The target is a PAS domain-containing protein from the Rhizobium/Agrobacterium group. Its site consists mostly of beta strands, flanked by helices and loops, and a 63-residue minibinder meets it with a strand and helices of its own.

Target sequence: MWSITDNRLIMDEVTSEYHGFSAEVGAQGVTIEDILERIDIEMRDRVASAIMDSITEKALFDQRYKVIRPDGTTRIIAARARPIFDADDAPFLGLGAVHEVTFKRPRLLGGT

Starting binder: SNNFKHPVFVFLSAEGFKETIEGDPELMAKLEKLIRKAGLPEETLKEIIDDVDELADEVKAEN

The predicted pose of the binder on its target:
Amino acid sequence: MWSITDNRLIMDEVTSEYHGFSAEVGAQGVTIEDILERIDIEMRDRVASAIMDSITEKALFDQRYKVIRPDGTTRIIAARARPIFDADDAPFLGLGAVHEVTFKRPRLLGGT
Amino acid sequence: SNNFKHPVFVFLSAEGFKETIEGDPELMAKLEKLIRKAGLPEETLKEIIDDVDELADEVKAEN
Repeated sequence: MWSITDNRLIMDEVTSEYHGFSAEVGAQGVTIEDILERIDIEMRDRVASAIMDSITEKALFDQRYKVIRPDGTTRIIAARARPIFDADDAPFLGLGAVHEVTFKRPRLLGGT
Repeated sequence: SNNFKHPVFVFLSAEGFKETIEGDPELMAKLEKLIRKAGLPEETLKEIIDDVDELADEVKAEN
């Protein structure tokens, strides 16, 4: 069942910076595992499940998560993407966007 | 040559999405052609754009 070795997440410069990757690394692509390792451990299983649902169930990926970058700084990311499948019903391309969530007042993460 | 046999996910910042997808007619035409070649509905790209626009509105309302 498991085979994600060829999956790649390609990001623009801003999205790469949000996750603590250089623009070059993000443009070449990282693995799903690389991204998940940057996500707060308390949210990681939920985000991983949402990725698998998108790949297997053709579900809209619609997640919010906290990134902990290698230097210890954090970002709150809202991401939305839709999978595209080829004629053989295999996932072919996912296309979406991210937005940084910036709160003017304190909020608790982990809701919903 | 196009050799995307394995899934590739492309995530752009909201600003980058606008510049890349909405502001580049040549790229738009290429994406529409790929969607049609894959046998998907013609409205697929519009649905993605709508999903992304809704996210931007939702985040703005939360900030």

All structures and binding changes here come from computer prediction, not experiment. Each variant makes its swaps in the template, the best binder so far.

## Variant 1: F11L

Binder Phe11, on the strand, rests against target Leu9, Phe61, Ala81, Gly96 and Val98. Which way does F11L move predicted binding?

Sharply upward, and this variant becomes the template. Leu11 keeps the backbone hydrogen bond to target Ile10 and trades Phe61 and Ala81 for Ala97. A smaller hydrophobic side chain probably fits more easily between the target's strands.

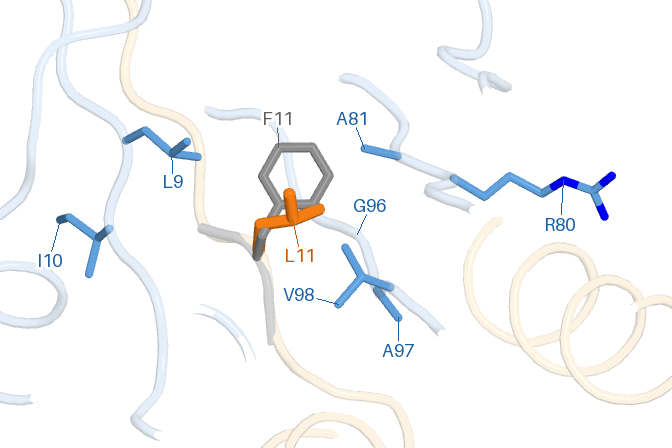
F11L near target Leu9, Ala97 and Val98, with the old side chain gray, the new one orange and target residues blue. Dashes in these pictures mark polar contacts in a single prediction; a bond that most other predictions lack is treated as absent in the text.

## Variant 2: L12S and N63Q

Binder Leu12, on the strand, touches target Asp12, while the binder's terminal Asn63 hydrogen-bonds to target Thr102. Would L12S with N63Q outcompete the template?

No, it is predicted to lose badly. Ser12 keeps the strand pairing and hydrogen-bonds to Asp12, while Gln63 still bonds to Thr102 but no longer to its backbone. The new polar contact may not repay the loss of leucine's bulk, though either swap could contribute.

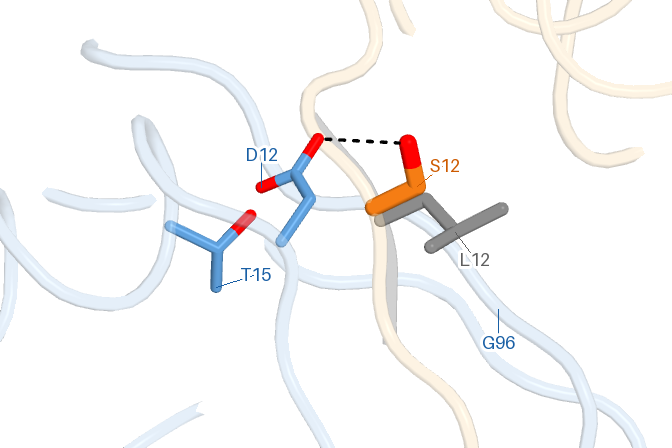
L12S beside target Asp12, Thr15 and Gly96.

## Variant 3: L55S

Leu55, in the binder's third helix, lies across target Ala78, Ala79, Arg80 and His99. Is the L55S variant a poorer binder?

Yes, it is modelled as poorer. Of those partners, Ser55 reaches only Arg80. Serine seems too small and polar to cover this patch, and a new salt bridge from binder Glu54 to Arg80 does not compensate.

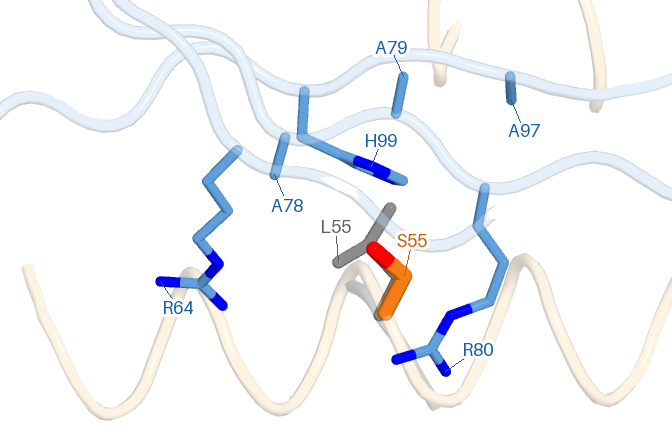
L55S facing target Ala78, Ala79, Arg80 and His99.

## Variant 4: N63A

Binder Asn63 hydrogen-bonds to both the side chain and backbone of target Thr102. Does binding drop with N63A?

No, predicted binding holds steady, and the template stays. Ala63 only grazes target Thr102 and Lys104. Hydrogen bonds at an exposed chain end are probably worth little, since water can replace them.

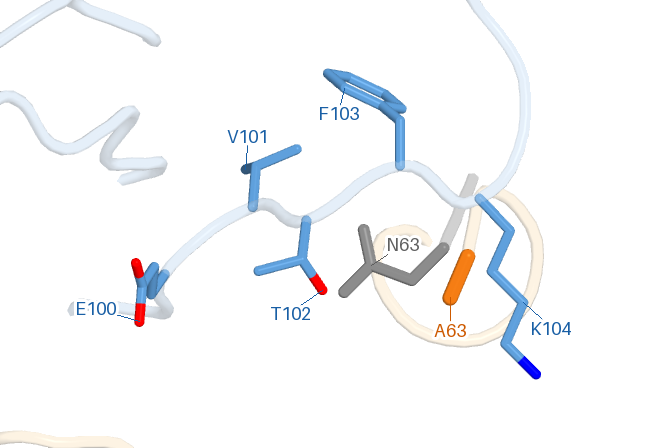
N63A near target Val101, Thr102 and Lys104.

## Variant 5: F4Y and F17W

Binder Phe4, in a loop, touches target Pro91, and Phe17, in the binder's first helix, covers target Leu95, Gly96 and Ala97. Is F4Y with F17W predicted to bind more strongly?

No, it is predicted to bind more weakly. Tyr4 hardly reaches Pro91, while Trp17 keeps its neighbors and adds a hydrogen bond to the Gly96 backbone. The larger, more polar rings may sit less comfortably, but their effects cannot be separated.

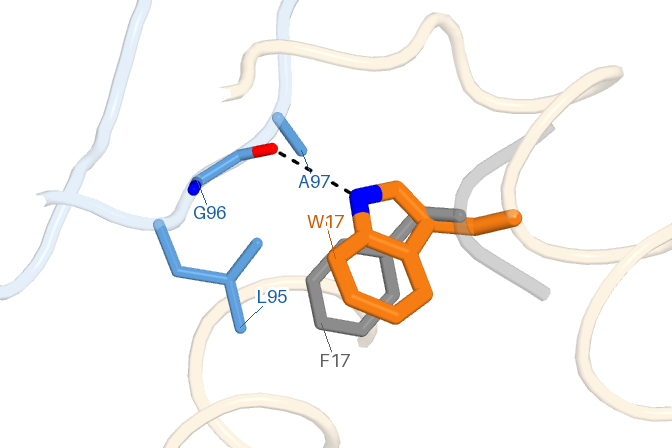
F17W over target Leu95, Gly96 and Ala97.

## Variant 6: F9D and L55H

Phe9, on the binder's strand, nestles among target Ile32, Ile51, Ile55, Phe92 and Gly94, and binder Leu55 covers the patch around target Ala79. In which direction do F9D and L55H take binding?

Downward, by prediction, and the binder shifts. Asp9 leaves the hydrophobic cluster, touching target Leu9 and bonding to the Gly94 backbone, while His55 contacts only target Arg80. A charge likely suits the oily cluster poorly, though both swaps give up packing.

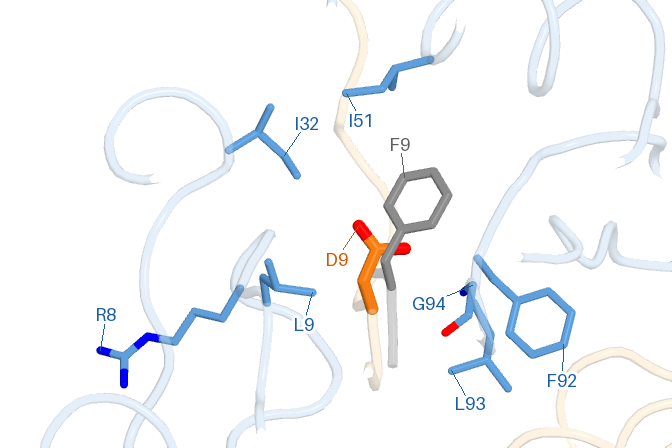
F9D among target Leu9, Ile32, Ile51 and Phe92.

## Variant 7: L12S

Binder Leu12 leans on target Asp12 and pairs its backbone with target Gly96 and Val98. Would L12S alone outcompete the template?

No, it is expected to lose. Ser12 keeps the same partners, so its contacts do not explain the result, though lost hydrophobic bulk might. The decline is smaller than in variant 2, suggesting that N63Q adds harm there.

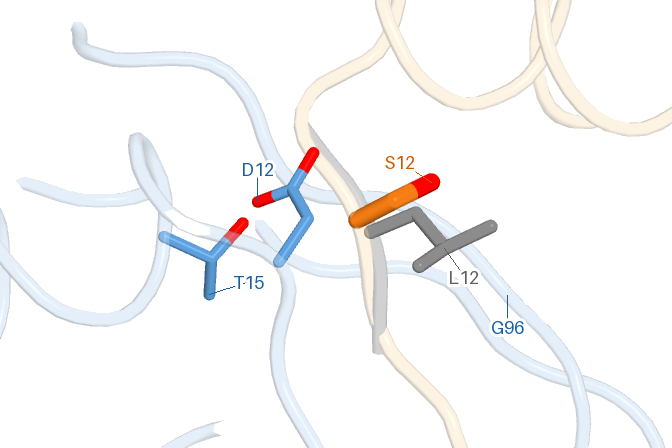
L12S alone, near target Asp12, Thr15 and Gly96.

## Variant 8: L31S and L40M

Leu31, in the binder's second helix, brushes target Ile84 and Leu95, and binder Leu40, in a loop, rests on target Ile84 and Phe85. Do L31S and L40M make a poorer binder?

Yes, computed binding is poorer. Ser31 has no lasting target contact, and Met40 retains only Ile84. The cost may come from thinner packing at the loop, or from serine loosening the binder's own core.

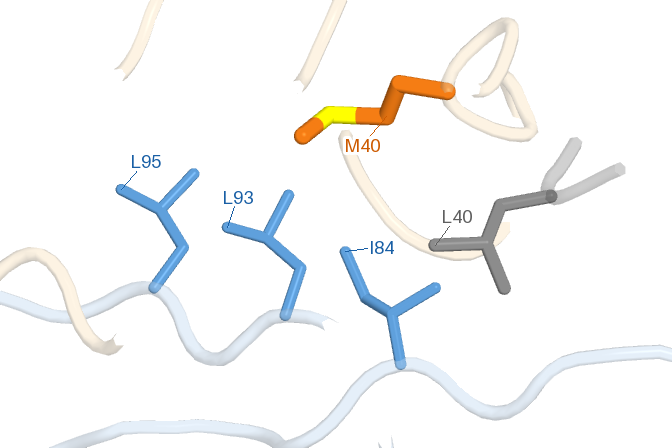
L40M near target Ile84, Leu93 and Leu95, with the old binder laid onto the new pose.

## Variant 9: L11F and L31V

Binder Leu11 fits against target Leu9 and Gly96 through Val98, while binder Leu31 sits at the fringe of the site. Does binding drop with L11F and L31V?

Yes, predicted binding drops steeply. The binder cannot be placed reliably, so its new contacts are unknown. Undoing the favorable swap of variant 1 is a likely cause, and valine, a weaker helix former, may add to it.

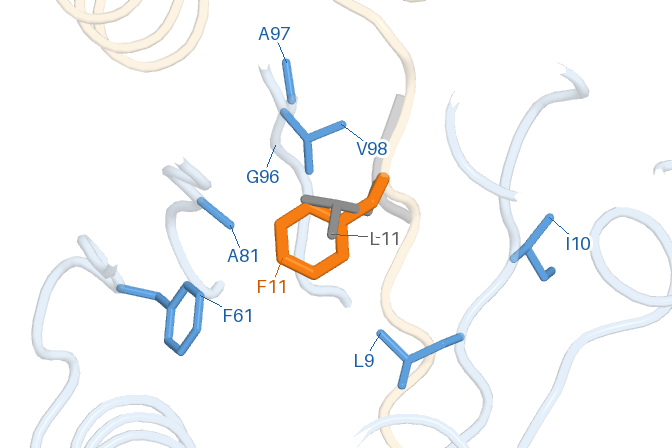
L11F with target Leu9, Phe61, Ala81 and Val98.

## Variant 10: L27V and K30L

Leu27 and Lys30, in the binder's second helix, make no consistent contact with the target. Is L27V with K30L predicted to bind more strongly?

Yes, modelled binding is stronger, and both swaps enter the template. Neither new residue engages the target steadily, so contacts offer no explanation. One or both may improve the binder's internal packing.

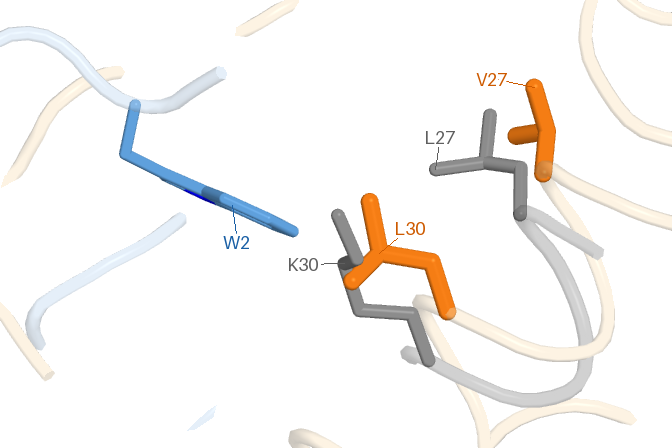
L27V and K30L, shown with target Trp2.

## Variant 11: A14Q and L55G

Binder Ala14, in the loop after the strand, bonds to the backbone of target Val98 and touches His99. Binder Leu55 spans target Ala78 through Arg80 and His99. Which way does binding go with A14Q and L55G?

Far downward, in the prediction. Gln14 keeps alanine's contacts, but Gly55 scarcely meets Arg80 and His99. Glycine removes packing and tends to destabilize helices, so it is the likelier cause, in line with variant 3, though A14Q is not tested alone.

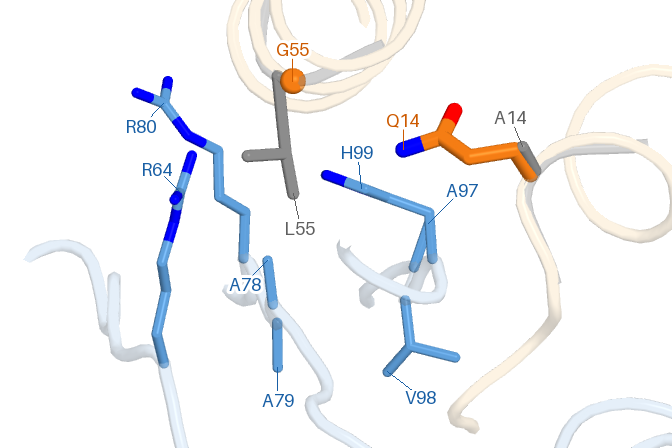
A14Q and L55G near target Ala78, Arg80, Val98 and His99.

## Variant 12: L11F and L12T

In this template, binder Leu11 touches target Thr15 and Gly96 through Val98, and binder Leu12 touches target Asp12. Would L11F with L12T outcompete it?

No, this variant is predicted to lose. Phe11 again reaches target Phe61 and Ala81, and Thr12 preserves leucine's contacts. The ring may crowd the site despite touching more of it, although threonine's share is unknown.

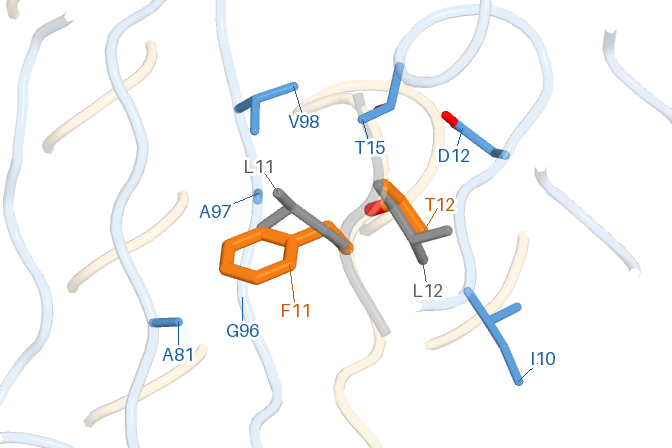
L11F and L12T near target Asp12, Thr15, Ala81 and Val98.

## Variant 13: V59W

Val59, in the binder's third helix, sits against target His99 and Val101. Is the V59W variant a poorer binder?

Yes, it is computed to be much poorer. Trp59 keeps only His99, and binder Asn63 loses its bond to the backbone of target Thr102. Tryptophan is probably too bulky to let this end of the helix settle.

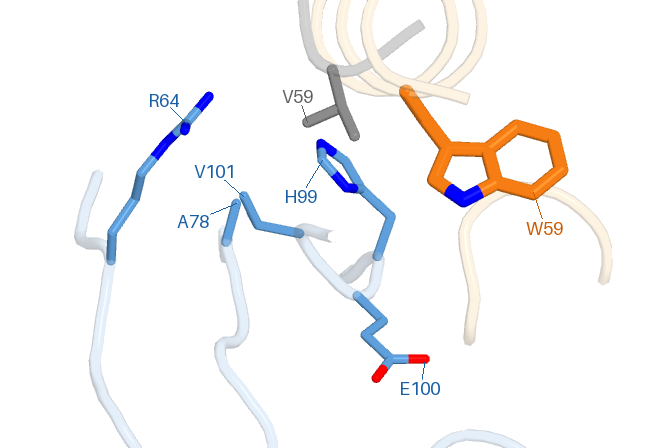
V59W beside target Ala78, His99 and Val101.

## Variant 14: L34M and E54D

Leu34, in the binder's second helix, has no regular target partner, and Glu54, in its third, just skims target Arg80. Does binding drop with L34M and E54D?

No, it is predicted to hold level, so neither swap is kept. Met34 reaches target Phe85 and Leu93, while Asp54 remains marginal. Gains at the rim may be offset by losses elsewhere, such as binder Leu11's contact with target Thr15.

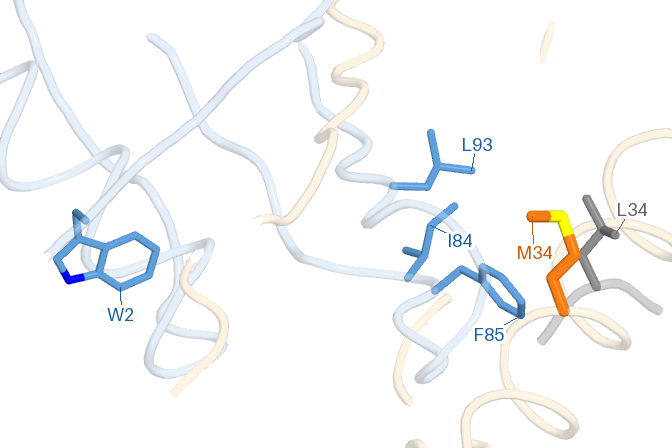
L34M near target Ile84, Phe85 and Leu93.

## Variant 15: P7M and F17L

Pro7, at the start of the binder's strand, lightly brushes target Asn7, Arg8, Pro91 and Phe92. Binder Phe17 covers target Leu95 through Ala97. Is P7M with F17L predicted to bind more strongly?

Yes, predicted binding is stronger, and this becomes the template. The binder shifts, with Met7 pairing its backbone with target Asp6 and Arg8 and lying against Ile55, Pro91, Phe92 and Leu93. Leu17 keeps only Ala97, and binder Phe4 gains target Met52 and Ile55. Unlike proline, methionine has a backbone NH, which plausibly extends the strand pairing, but neither swap is isolated.

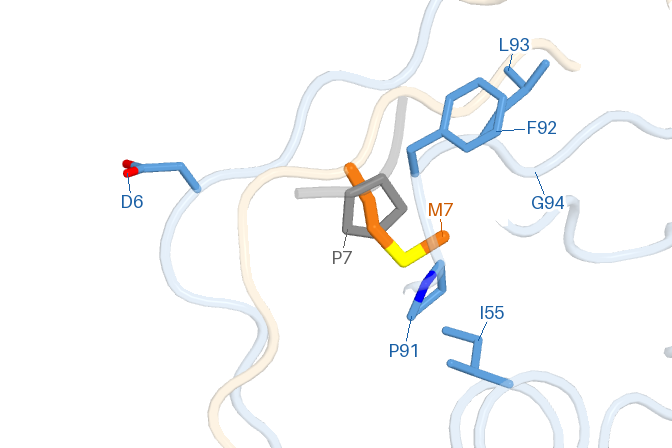
P7M among target Asp6, Ile55, Pro91, Phe92 and Leu93.

## Variant 16: L34F

Binder Leu34 now rests on target Phe92. In which direction does L34F move binding?

Steeply downward, as modelled. Phe34 still touches Phe92, but binder Leu31, Leu40 and Ile48 lose target Leu93, Ala87 and Leu95, respectively. The rigid ring may push the surrounding helices out of place, whereas flexible methionine seems tolerated in the earlier pose.

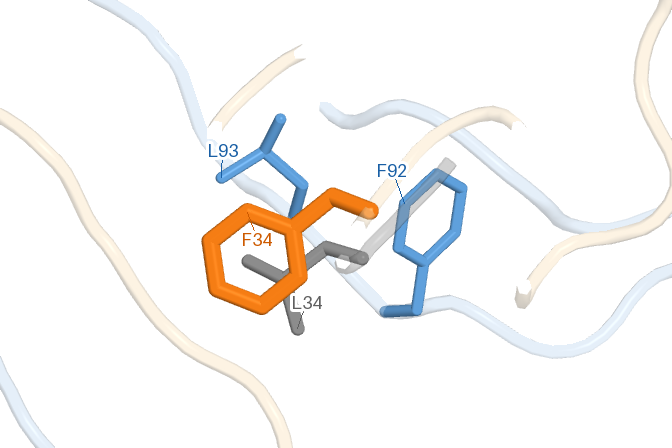
L34F beside target Phe92 and Leu93.

## What does this target want from a binder?

The best design is variant 15, which carries P7M, F11L, F17L, L27V and K30L. It is predicted to bind far better than the start, with a confidently modelled interface.

Final binder: SNNFKHMVFVLLSAEGLKETIEGDPEVMALLEKLIRKAGLPEETLKEIIDDVDELADEVKAEN

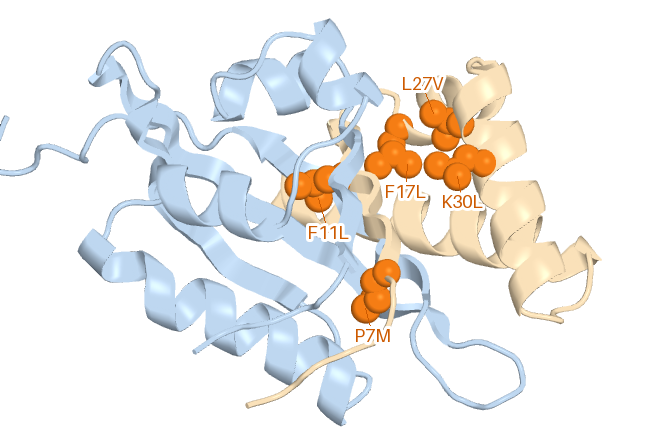
The final complex, with the target pale blue, the binder pale orange and side chains that differ from the start as orange spheres.

The predictions favor a binder strand, positions 7 to 13, that pairs its backbone with the target's strands around Arg8 and Gly96. Along it, they favor Phe9 in the hydrophobic cluster near target Ile32 and Ile55, leucine over phenylalanine at 11, and leucine over serine at 12. The binder's Met7 and Leu17 are favored as a pair, as are its Val27 and Leu30 away from the interface.

On the binder's helices, the predictions favor moderate hydrophobic side chains: Leu55 against target Arg80, Val59 against target His99, and Leu34 against target Phe92. They argue against shrinking position 55, placing large rings at 11, 34 or 59 and, less certainly, putting a charge at 9. The terminal hydrogen bonds at 63 appear dispensable, and extra contacts alone do not promise better predicted binding.